Minibinder design against a Streptomyces prevent-host-death family antitoxin

The site on this type II toxin-antitoxin system antitoxin poses a problem of mixed chemistry. Arginines and acidic residues lie alongside a histidine, a loop tyrosine and helical positions with little or no side chain, so a binder has to accommodate both kinds of charge while finding nonpolar surface to cover.

Target sequence: MPNDALRDPSEHLRLHWGEVLADAAHRGVHREVTRNDRVVAVFVPPDWYATARRTHPAPQPQSWTSRAGREDLTRVLDAVEYEGAHATITRYGRPAAAVVPTAWYESATAASRSDDDSRS

Starting binder, 71 residues: SRAEILAELNFYRRLYLGYRRIREQARRRLAATPAGEGAERDELQDQILDAEETMALFARLYRHYYRLYHQ

A model of the two together, with the target as the first chain:
């Protein structure tokens, strides 16, 4: 079985924001975010995101400070879900997490799993 | 293994100390920021609280691995 991302409602992220960002930045945690029991976005480690972007094209991410992202999490998630935007959340001048559309995330992780099936 | 547990201890110790340094820098900037700069002061206060929350996380993780290493 592949490693499963955590899955939490958006209110959980708002309530535990610092830990969510630290988990992504330092513990390699991927976290699917739900609204009304539907996954609307994925919080991903920033190093993972940087690598994934080299092999799976993505738009220029919108940049959010940690405070702004927490205060306006609904706007971040709306941009990701409805506009296909990517976002980065920064703390202390460096990336703590990226927020990506679920379809992009699934494509990026599927591409990684099939790398050994490519032409040698 | 004991080597893997020791690596976790060192990792979380370094992270704790790094965020402590960030907190202290933000405290110094806050002390130097005039009362009329409310938005900047609020941002620095948020940085301090955020660093303290992150320090608490890594302190808990450090204590967890400390117990494992010495049991």
């Amino acid at each position: 079985m592949p490693n499963d991302a955590l899955r939490d409602p958006s209110e959980h992220l708002r309530l535990h924001w610092g830990e969510v960002l630290a988990d992504a930045a330092h513990r390699g945690v991927h976290r699917e975010v739900t609204r009304n029991d539907r996954v609307v976005a994925v919080f991903v480690p920033p190093d993972w995101y940087a690598t994934a972007r080299r092999t799976h094209p993505a738009p220029q991410p919108q940049s959010w400070t940690s405070r702004a992202g927490r205060e306006d999490l609904t706007r971040v998630l709306d941009a990701v879900e409805y506009e296909g935007a990517h976002a980065t959340i920064t703390r202390y001048g460096r990336p703590a997490a990226a927020v990506v559309p679920t379809a992009w995330y699934e494509s990026a992780t599927a591409a990684s799993r099939s790398d050994d099936d490519s032409r040698s | 293994s004991r080597a893997e547990i020791l690596a976790e201890l060192n990792f979380y110790r370094r992270l704790y100390l790094g965020y402590r340094r960030i907190r202290e820098q933000a405290r110094r900037r806050l002390a130097a920021t005039p009362a009329g700069e409310g938005a900047e002061r609020d941002e620095l206060q948020d940085q301090i609280l955020d660093a303290e929350e992150t320090m608490a996380l890594f302190a808990r993780l450090y204590r967890h691995y400390y117990r494992l290493y010495h049991q």

All structures and binding effects described here are computed, not measured. Each variant is built on the template, the best design up to that point, and compared with it.

The starting binder engages the target through two helices. Helix 1 reaches target H26, R27 and Y92, while helix 2 runs past target R67, R91, Y92, E19 and A22. Substitutions always refer to the binder.

E53D shortens a helix 2 glutamate that has no stable contact with the target. Predicted binding goes down relative to the template. The complex cannot be modelled with confidence, so contacts offer no explanation, although aspartate is generally less favorable than glutamate within a helix.

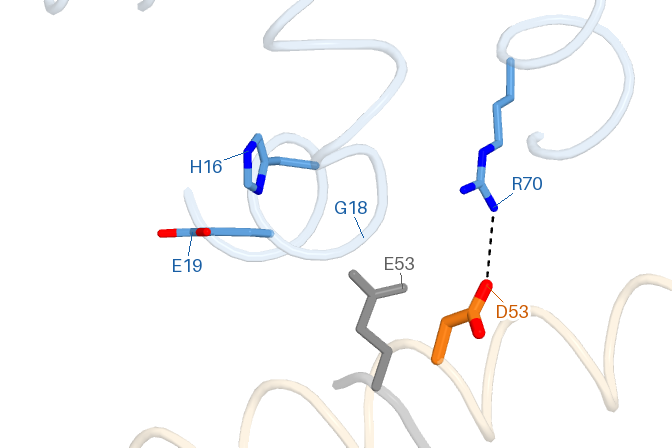
E53D near target H16, G18, E19 and R70, with the old side chain in gray, the new one in orange and target residues in blue. Throughout, dashed lines are the polar contacts of just the one model drawn; the text follows the consensus of the predictions, so the two can differ.

E53S, T54Q and R60H change helix 2 together. Binder E53 has no lasting contact, T54 hydrogen-bonds to target R91, and R60 only grazes target E19. For this variant, the predicted affinity declines. No reliable binding arrangement emerges, and the loss cannot be assigned to any one substitution.

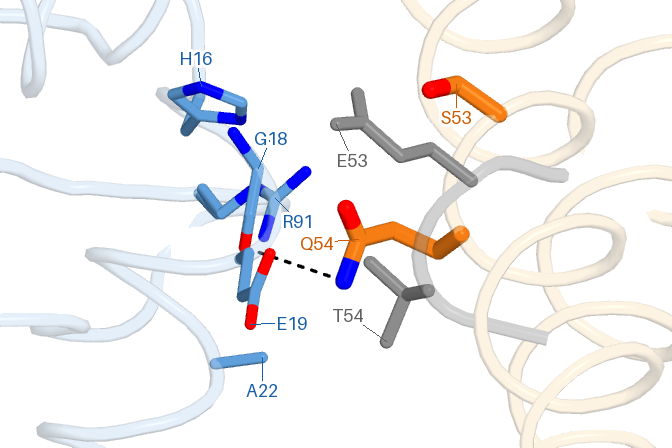
T54Q and E53S, shown with target H16, G18, E19, A22 and R91.

I22F, D42N and E53N enlarge a helix 1 isoleucine that rests against target Y92 and neutralize two helix 2 acids with no persistent contacts. The model suggests that they leave affinity lower than before. The placement of the binder is again uncertain. All the variants so far replace binder E53, which hints that the glutamate is useful, but only E53D tests it alone.

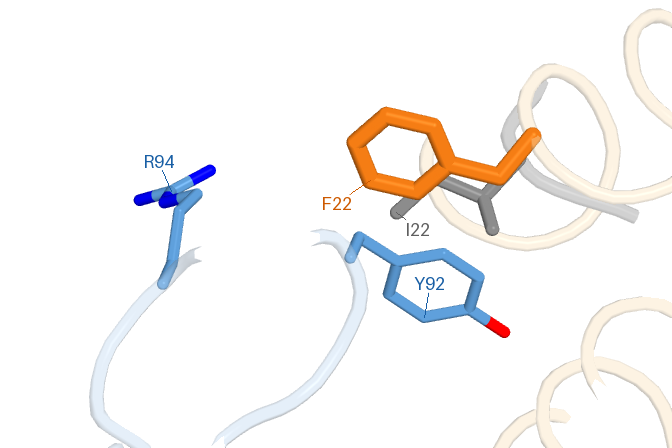
I22F beside target Y92 and R94.

T54D puts a carboxylate in place of the threonine that hydrogen-bonds to target R91. Predicted binding is much higher, and the variant becomes the template. Binder D54 forms a salt bridge with target R91 and a hydrogen bond with target Y92. Nearby, binder E53 now pairs with the same arginine, and binder D50 packs against it while giving up a hydrogen bond to the tyrosine. The likely reason for the gain is that aspartate complements the arginine's charge and secures the neighboring tyrosine at once.

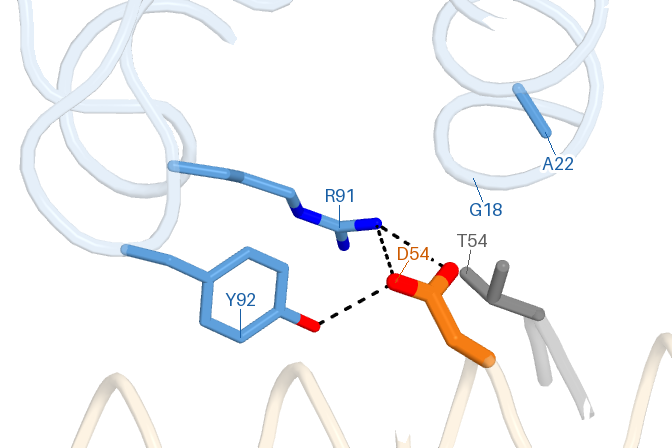
T54D among target G18, A22, R91 and Y92.

F11Q replaces a helix 1 ring that lies against target H26 and R27. Modelled binding by this variant resembles that of the template, which is retained. The glutamine finds no stable partner and binder E8 loses a salt bridge with target R27, but binder F58 comes into contact with target H26. That new packing may offset the losses.

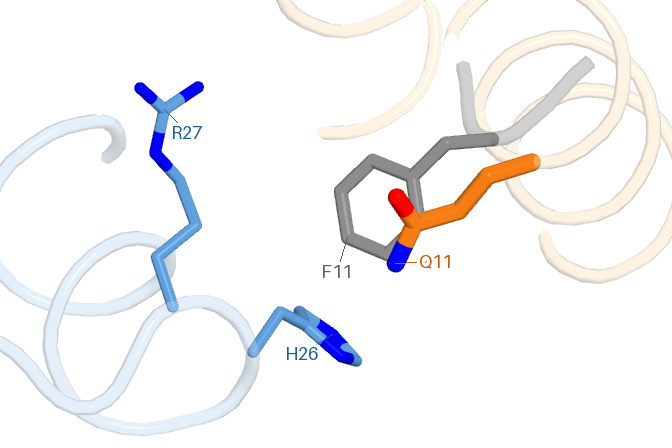
F11Q next to target H26 and R27.

F11Y adds a hydroxyl to the same ring, which in the template still covers target H26 and R27. Against the target, this variant is predicted to perform worse than the template. The tyrosine keeps the phenylalanine's contacts, while binder L57 gains contact with target G18 and binder Y19 stops packing against target H26. These small shifts do not clearly explain the decline.

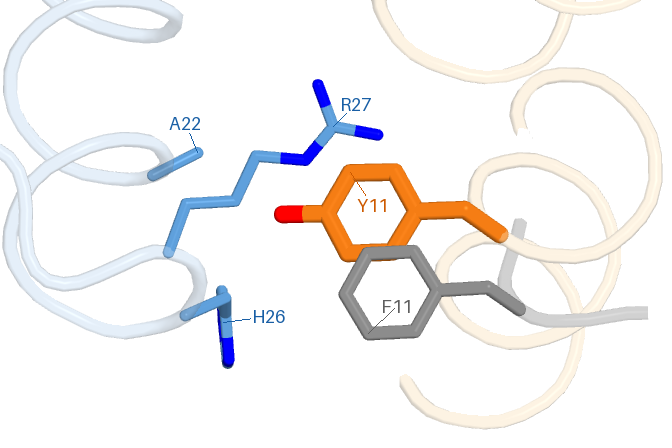
F11Y with target A22, H26 and R27.

L15N and A51V alter one position in each helix. Binder L15 leans on target H26, and A51 sits against target Y92 and hydrogen-bonds to it through the backbone. Predicted binding drops sharply, and the model gives no dependable structure for the complex. Asparagine may be a poor replacement for a nonpolar contact, or branched valine may crowd the tyrosine, but the variant cannot separate these possibilities.

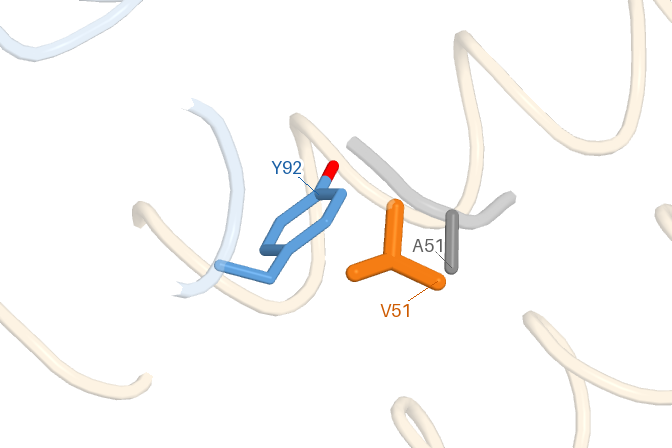
A51V beside target Y92.

Q47W introduces a large aromatic side chain where a helix 2 glutamine touches target Y92. The predicted affinity improves greatly, and this variant becomes the template. Tryptophan packs against the same tyrosine, with no change in contacts elsewhere. Its broad ring may cover the loop better in this setting, though the contacts alone do not account for so large a gain.

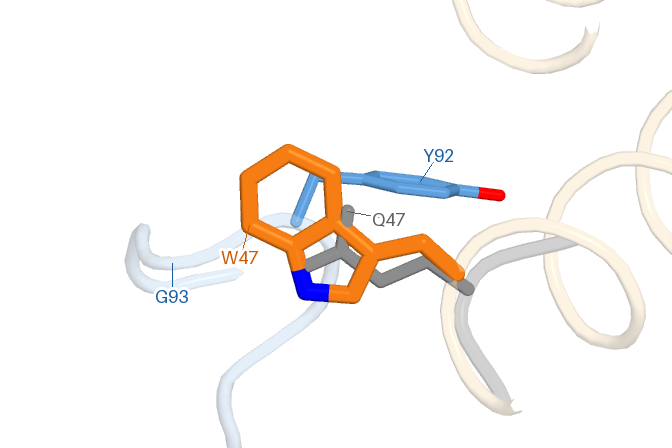
Q47W at target Y92 and G93.

F11L and D50N remove a ring and a charge. Binder F11 contacts target H26 and R27, while D50 forms salt bridges with target R67 and R91, packs against R91 and Y92, and makes a backbone hydrogen bond to that tyrosine. The model suggests that the pair leaves affinity lower than before. Leucine makes no lasting contact, and the link from binder E8 to target R27 disappears. Asparagine keeps the packing and the backbone bond but loses the salt bridges. Since F11Q is tolerated with similar losses, suspicion falls on removing the charge with nothing to replace it, though D50N is not tested alone.

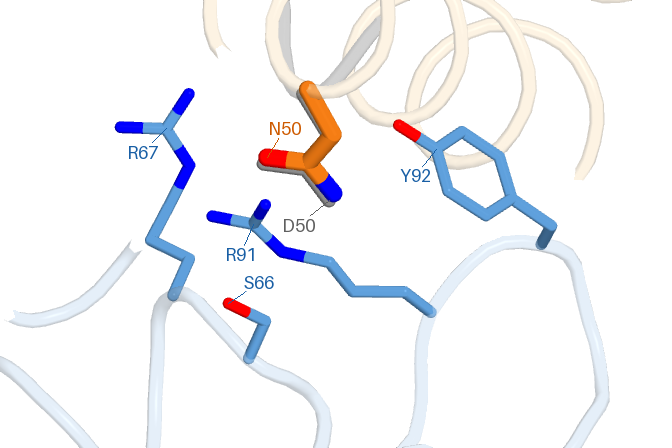
D50N among target S66, R67, R91 and Y92.

W47A cuts the tryptophan lying against target Y92 down to a methyl group. Predicted binding to the target is much lower. Alanine still touches the tyrosine, but binder A51 loses both its packing and its backbone hydrogen bond there. A larger side chain at binder position 47 therefore seems to help hold the target loop against the next turn of helix 2.

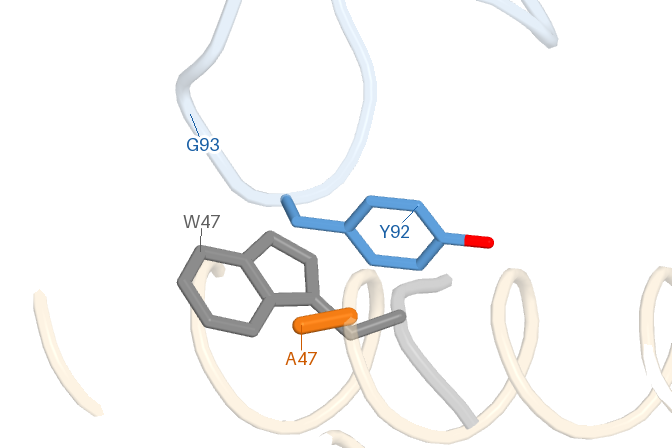
W47A at target Y92 and G93.

F11Y and L57Y install a tyrosine in each helix, replacing the phenylalanine against target H26 and R27 and a leucine against target E19. Computed binding by this variant surpasses that of the template, and both substitutions are carried forward. Binder Y57 lies along target E19, A22 and D23 and hydrogen-bonds to D23 and R27, while binder Y11 packs against target H26 and bonds to its backbone. Binder F58 and L61 gain contact with target H26 and R27 respectively, although binder E8 loses its salt bridge.

Tyrosine plausibly suits position 57 because its ring covers the target helix while its hydroxyl reaches charged side chains. F11Y alone is unfavorable on an earlier template, which points toward L57Y or the combination as the source of the gain, but L57Y is never isolated.

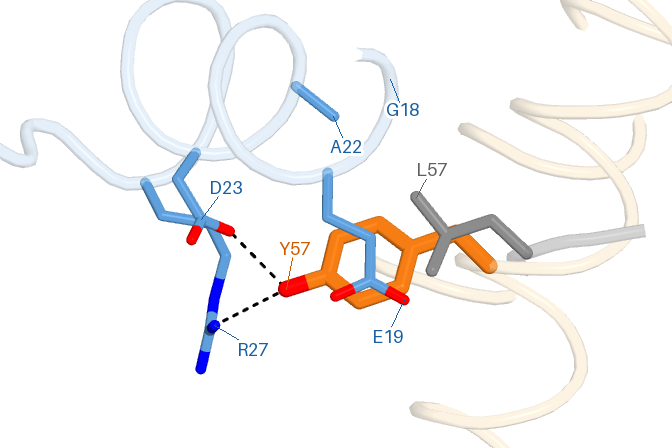
L57Y along target G18, E19, A22, D23 and R27.

I22Q, L49E and A51S make three nonpolar positions polar. Binder I22 and A51 both contact target Y92, the alanine also through a backbone hydrogen bond, and L49 touches target R67. The variant is predicted to perform worse than the template. The glutamate gains a salt bridge with target R67 and the glutamine still meets Y92, but the serine keeps only the backbone bond. In helix 1, binder Y11 and Y12 lose their hydrogen bonds to target H26 and R27, and binder L15 loses its packing. The new ion pair apparently cannot make up for these losses.

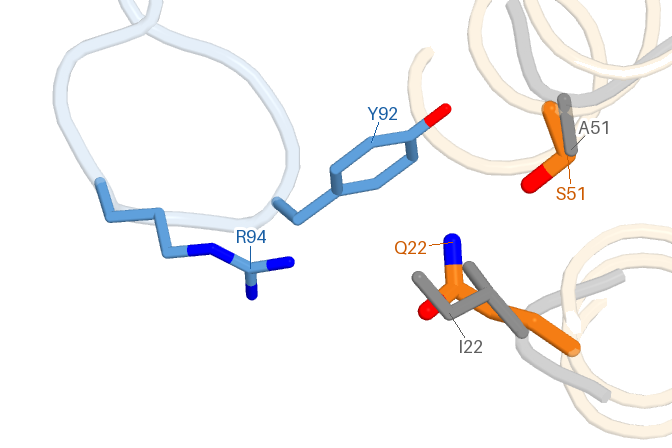
I22Q and A51S near target Y92 and R94.

W47Y, D54T and R63Q all lie in helix 2. Binder W47 rests on target Y92, D54 bridges target R91 and Y92, and R63 has no regular partner. Predicted binding falls steeply. The new tyrosine still contacts target Y92 and the glutamine remains unengaged, but the threonine offers only a hydrogen bond to target R91. Binder D50 and A51 also lose part of their hold on R91 and Y92 of the target. Undoing T54D is the likeliest cause, given its large effect alone, although the other substitutions may contribute.

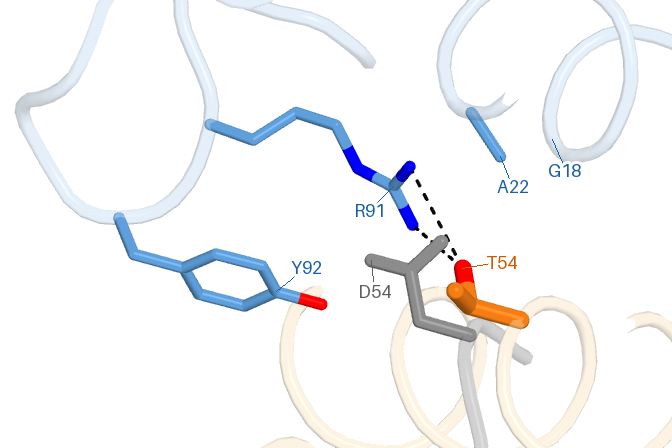
D54T among target G18, A22, R91 and Y92.

I22M exchanges the branched side chain against target Y92 for a flexible one that is also nonpolar. The predicted affinity holds steady, and the template is unchanged. Methionine makes the same contact, suggesting that this position does not require isoleucine's exact shape.

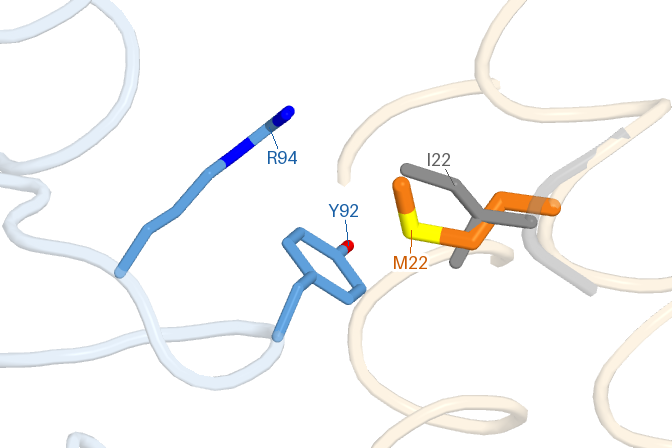
I22M beside target Y92 and R94.

I22L, D50N and Y57F are each conservative in shape. Binder I22 touches target Y92, D50 pairs with target R67 and R91 while contacting Y92, and Y57 lies along the target helix, bonded to D23 and R27. The model suggests that this set leaves affinity far lower than before. Leucine keeps its contact, asparagine makes backbone hydrogen bonds but no salt bridges, and phenylalanine packs broadly without the hydroxyl's bonds. Binder D54 gains contacts with target H26 and Y92, but Y11, Y12 and L15 lose the same helix 1 interactions as in the I22Q, L49E and A51S variant. The combined loss of polar interactions probably outweighs the added packing.

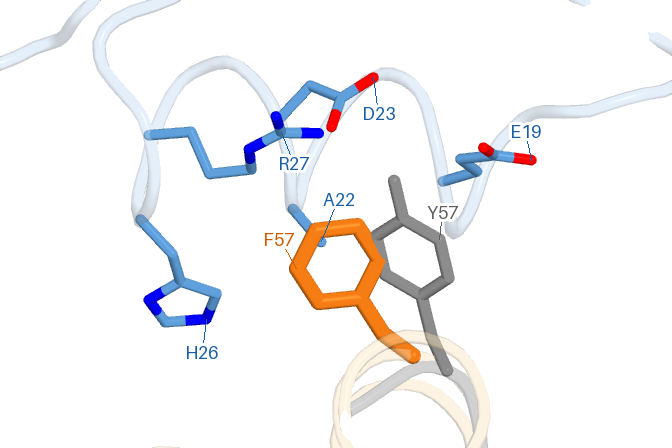
Y57F along target E19, A22, D23, H26 and R27.

W47Q restores the original glutamine in place of the tryptophan against target Y92. Predicted binding is steady, and the template keeps its tryptophan. Glutamine still packs against the tyrosine, and no other contacts change, so they do not explain the contrast with the large gain from Q47W. One possibility is that the tyrosines since added at binder positions 11 and 57 make the complex less dependent on this side chain.

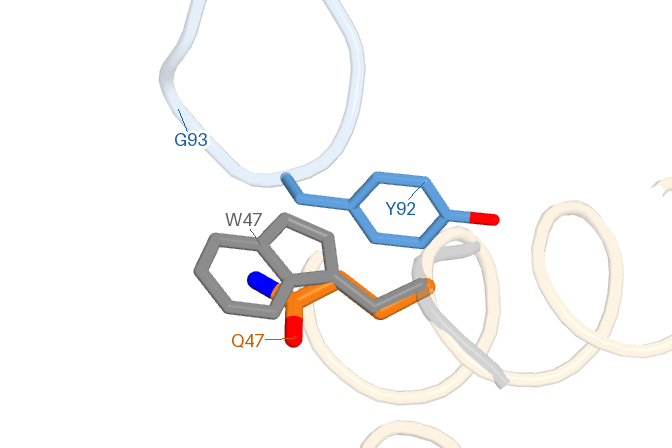
W47Q at target Y92 and G93.

L15F, L49I and A51V reshape nonpolar side chains that contact target H26, R67 and Y92 respectively, with binder A51 also supplying its backbone hydrogen bond. Modelled binding trails far behind that of the template. Neither the phenylalanine nor the isoleucine keeps a stable contact, and the valine touches target Y92 without the backbone bond. Binder Y57 gains packing against target R27, but binder Y12 loses its bond to that arginine and binder Y19 leaves target H26. Both variants that pair A51V with a change at position 15 fare very poorly, suggesting a tight fit at one or both positions.

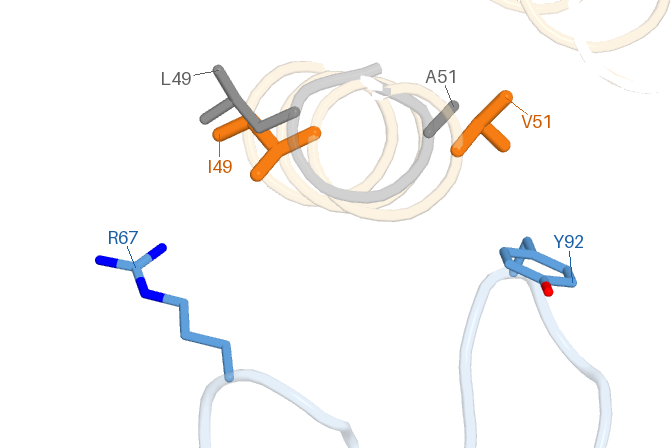
A51V and L49I near target R67 and Y92.

Y19H, D50Y and R60Y span both helices. Binder Y19 hydrogen-bonds to target H26 and packs against it and Y92, D50 pairs with target R67 and R91 while contacting Y92, and R60 forms a salt bridge with target E19. The variant is predicted to perform better than the template and replaces it. The histidine keeps only the Y92 contact, and binder Y60 has no stable partner. Binder Y50, however, packs against target S66, R91 and Y92, hydrogen-bonds to the backbone of R67, and retains the backbone bond to Y92. Unlike asparagine, tyrosine may compensate for the lost charge through added surface and reach, although none of these substitutions is tested alone.

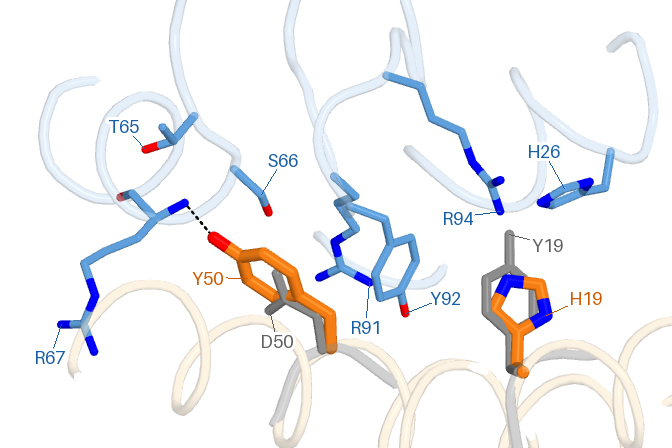
D50Y and Y19H with target H26, T65, S66, R67, R91, Y92 and R94.

This variant is the best design overall. It carries F11Y, Y19H, Q47W, D50Y, T54D, L57Y and R60Y, has a confidently modelled interface, and is predicted to bind far better than the starting design.

Final binder sequence: SRAEILAELNYYRRLYLGHRRIREQARRRLAATPAGEGAERDELQDWILYAEEDMAYFAYLYRHYYRLYHQ

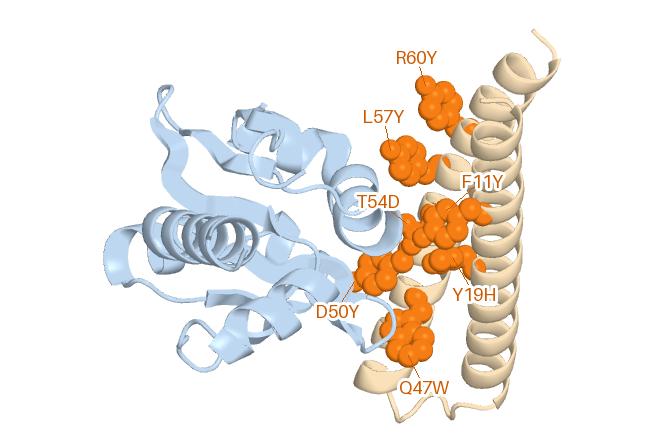
The final complex, with the target in pale blue, the binder in pale orange and side chains that differ from the start as orange spheres.

The predictions favor a binder that grips target R91 and Y92 together. The clearest preference is for aspartate at binder position 54, supported by glutamate at 53. Around the target tyrosine, they favor keeping a small alanine at binder position 51, isoleucine or methionine at 22, and a substantial side chain at 47, where tryptophan helps in one background and glutamine matches it in another. Binder position 50 accommodates either aspartate, which pairs with the arginines, or tyrosine, which covers more surface.

Along the target helix from E19 to R27, the predictions favor tyrosine at binder position 57, introduced together with tyrosine at 11, while binder Y12 and L15 maintain the hold on target R27 and H26. They disfavor aspartate at binder position 53, alanine at 47 and a return to threonine at 54. With less certainty, because these changes occur only in combinations, they also argue against asparagine at 50, enlarging A51, replacing L15 and removing the hydroxyl of Y57.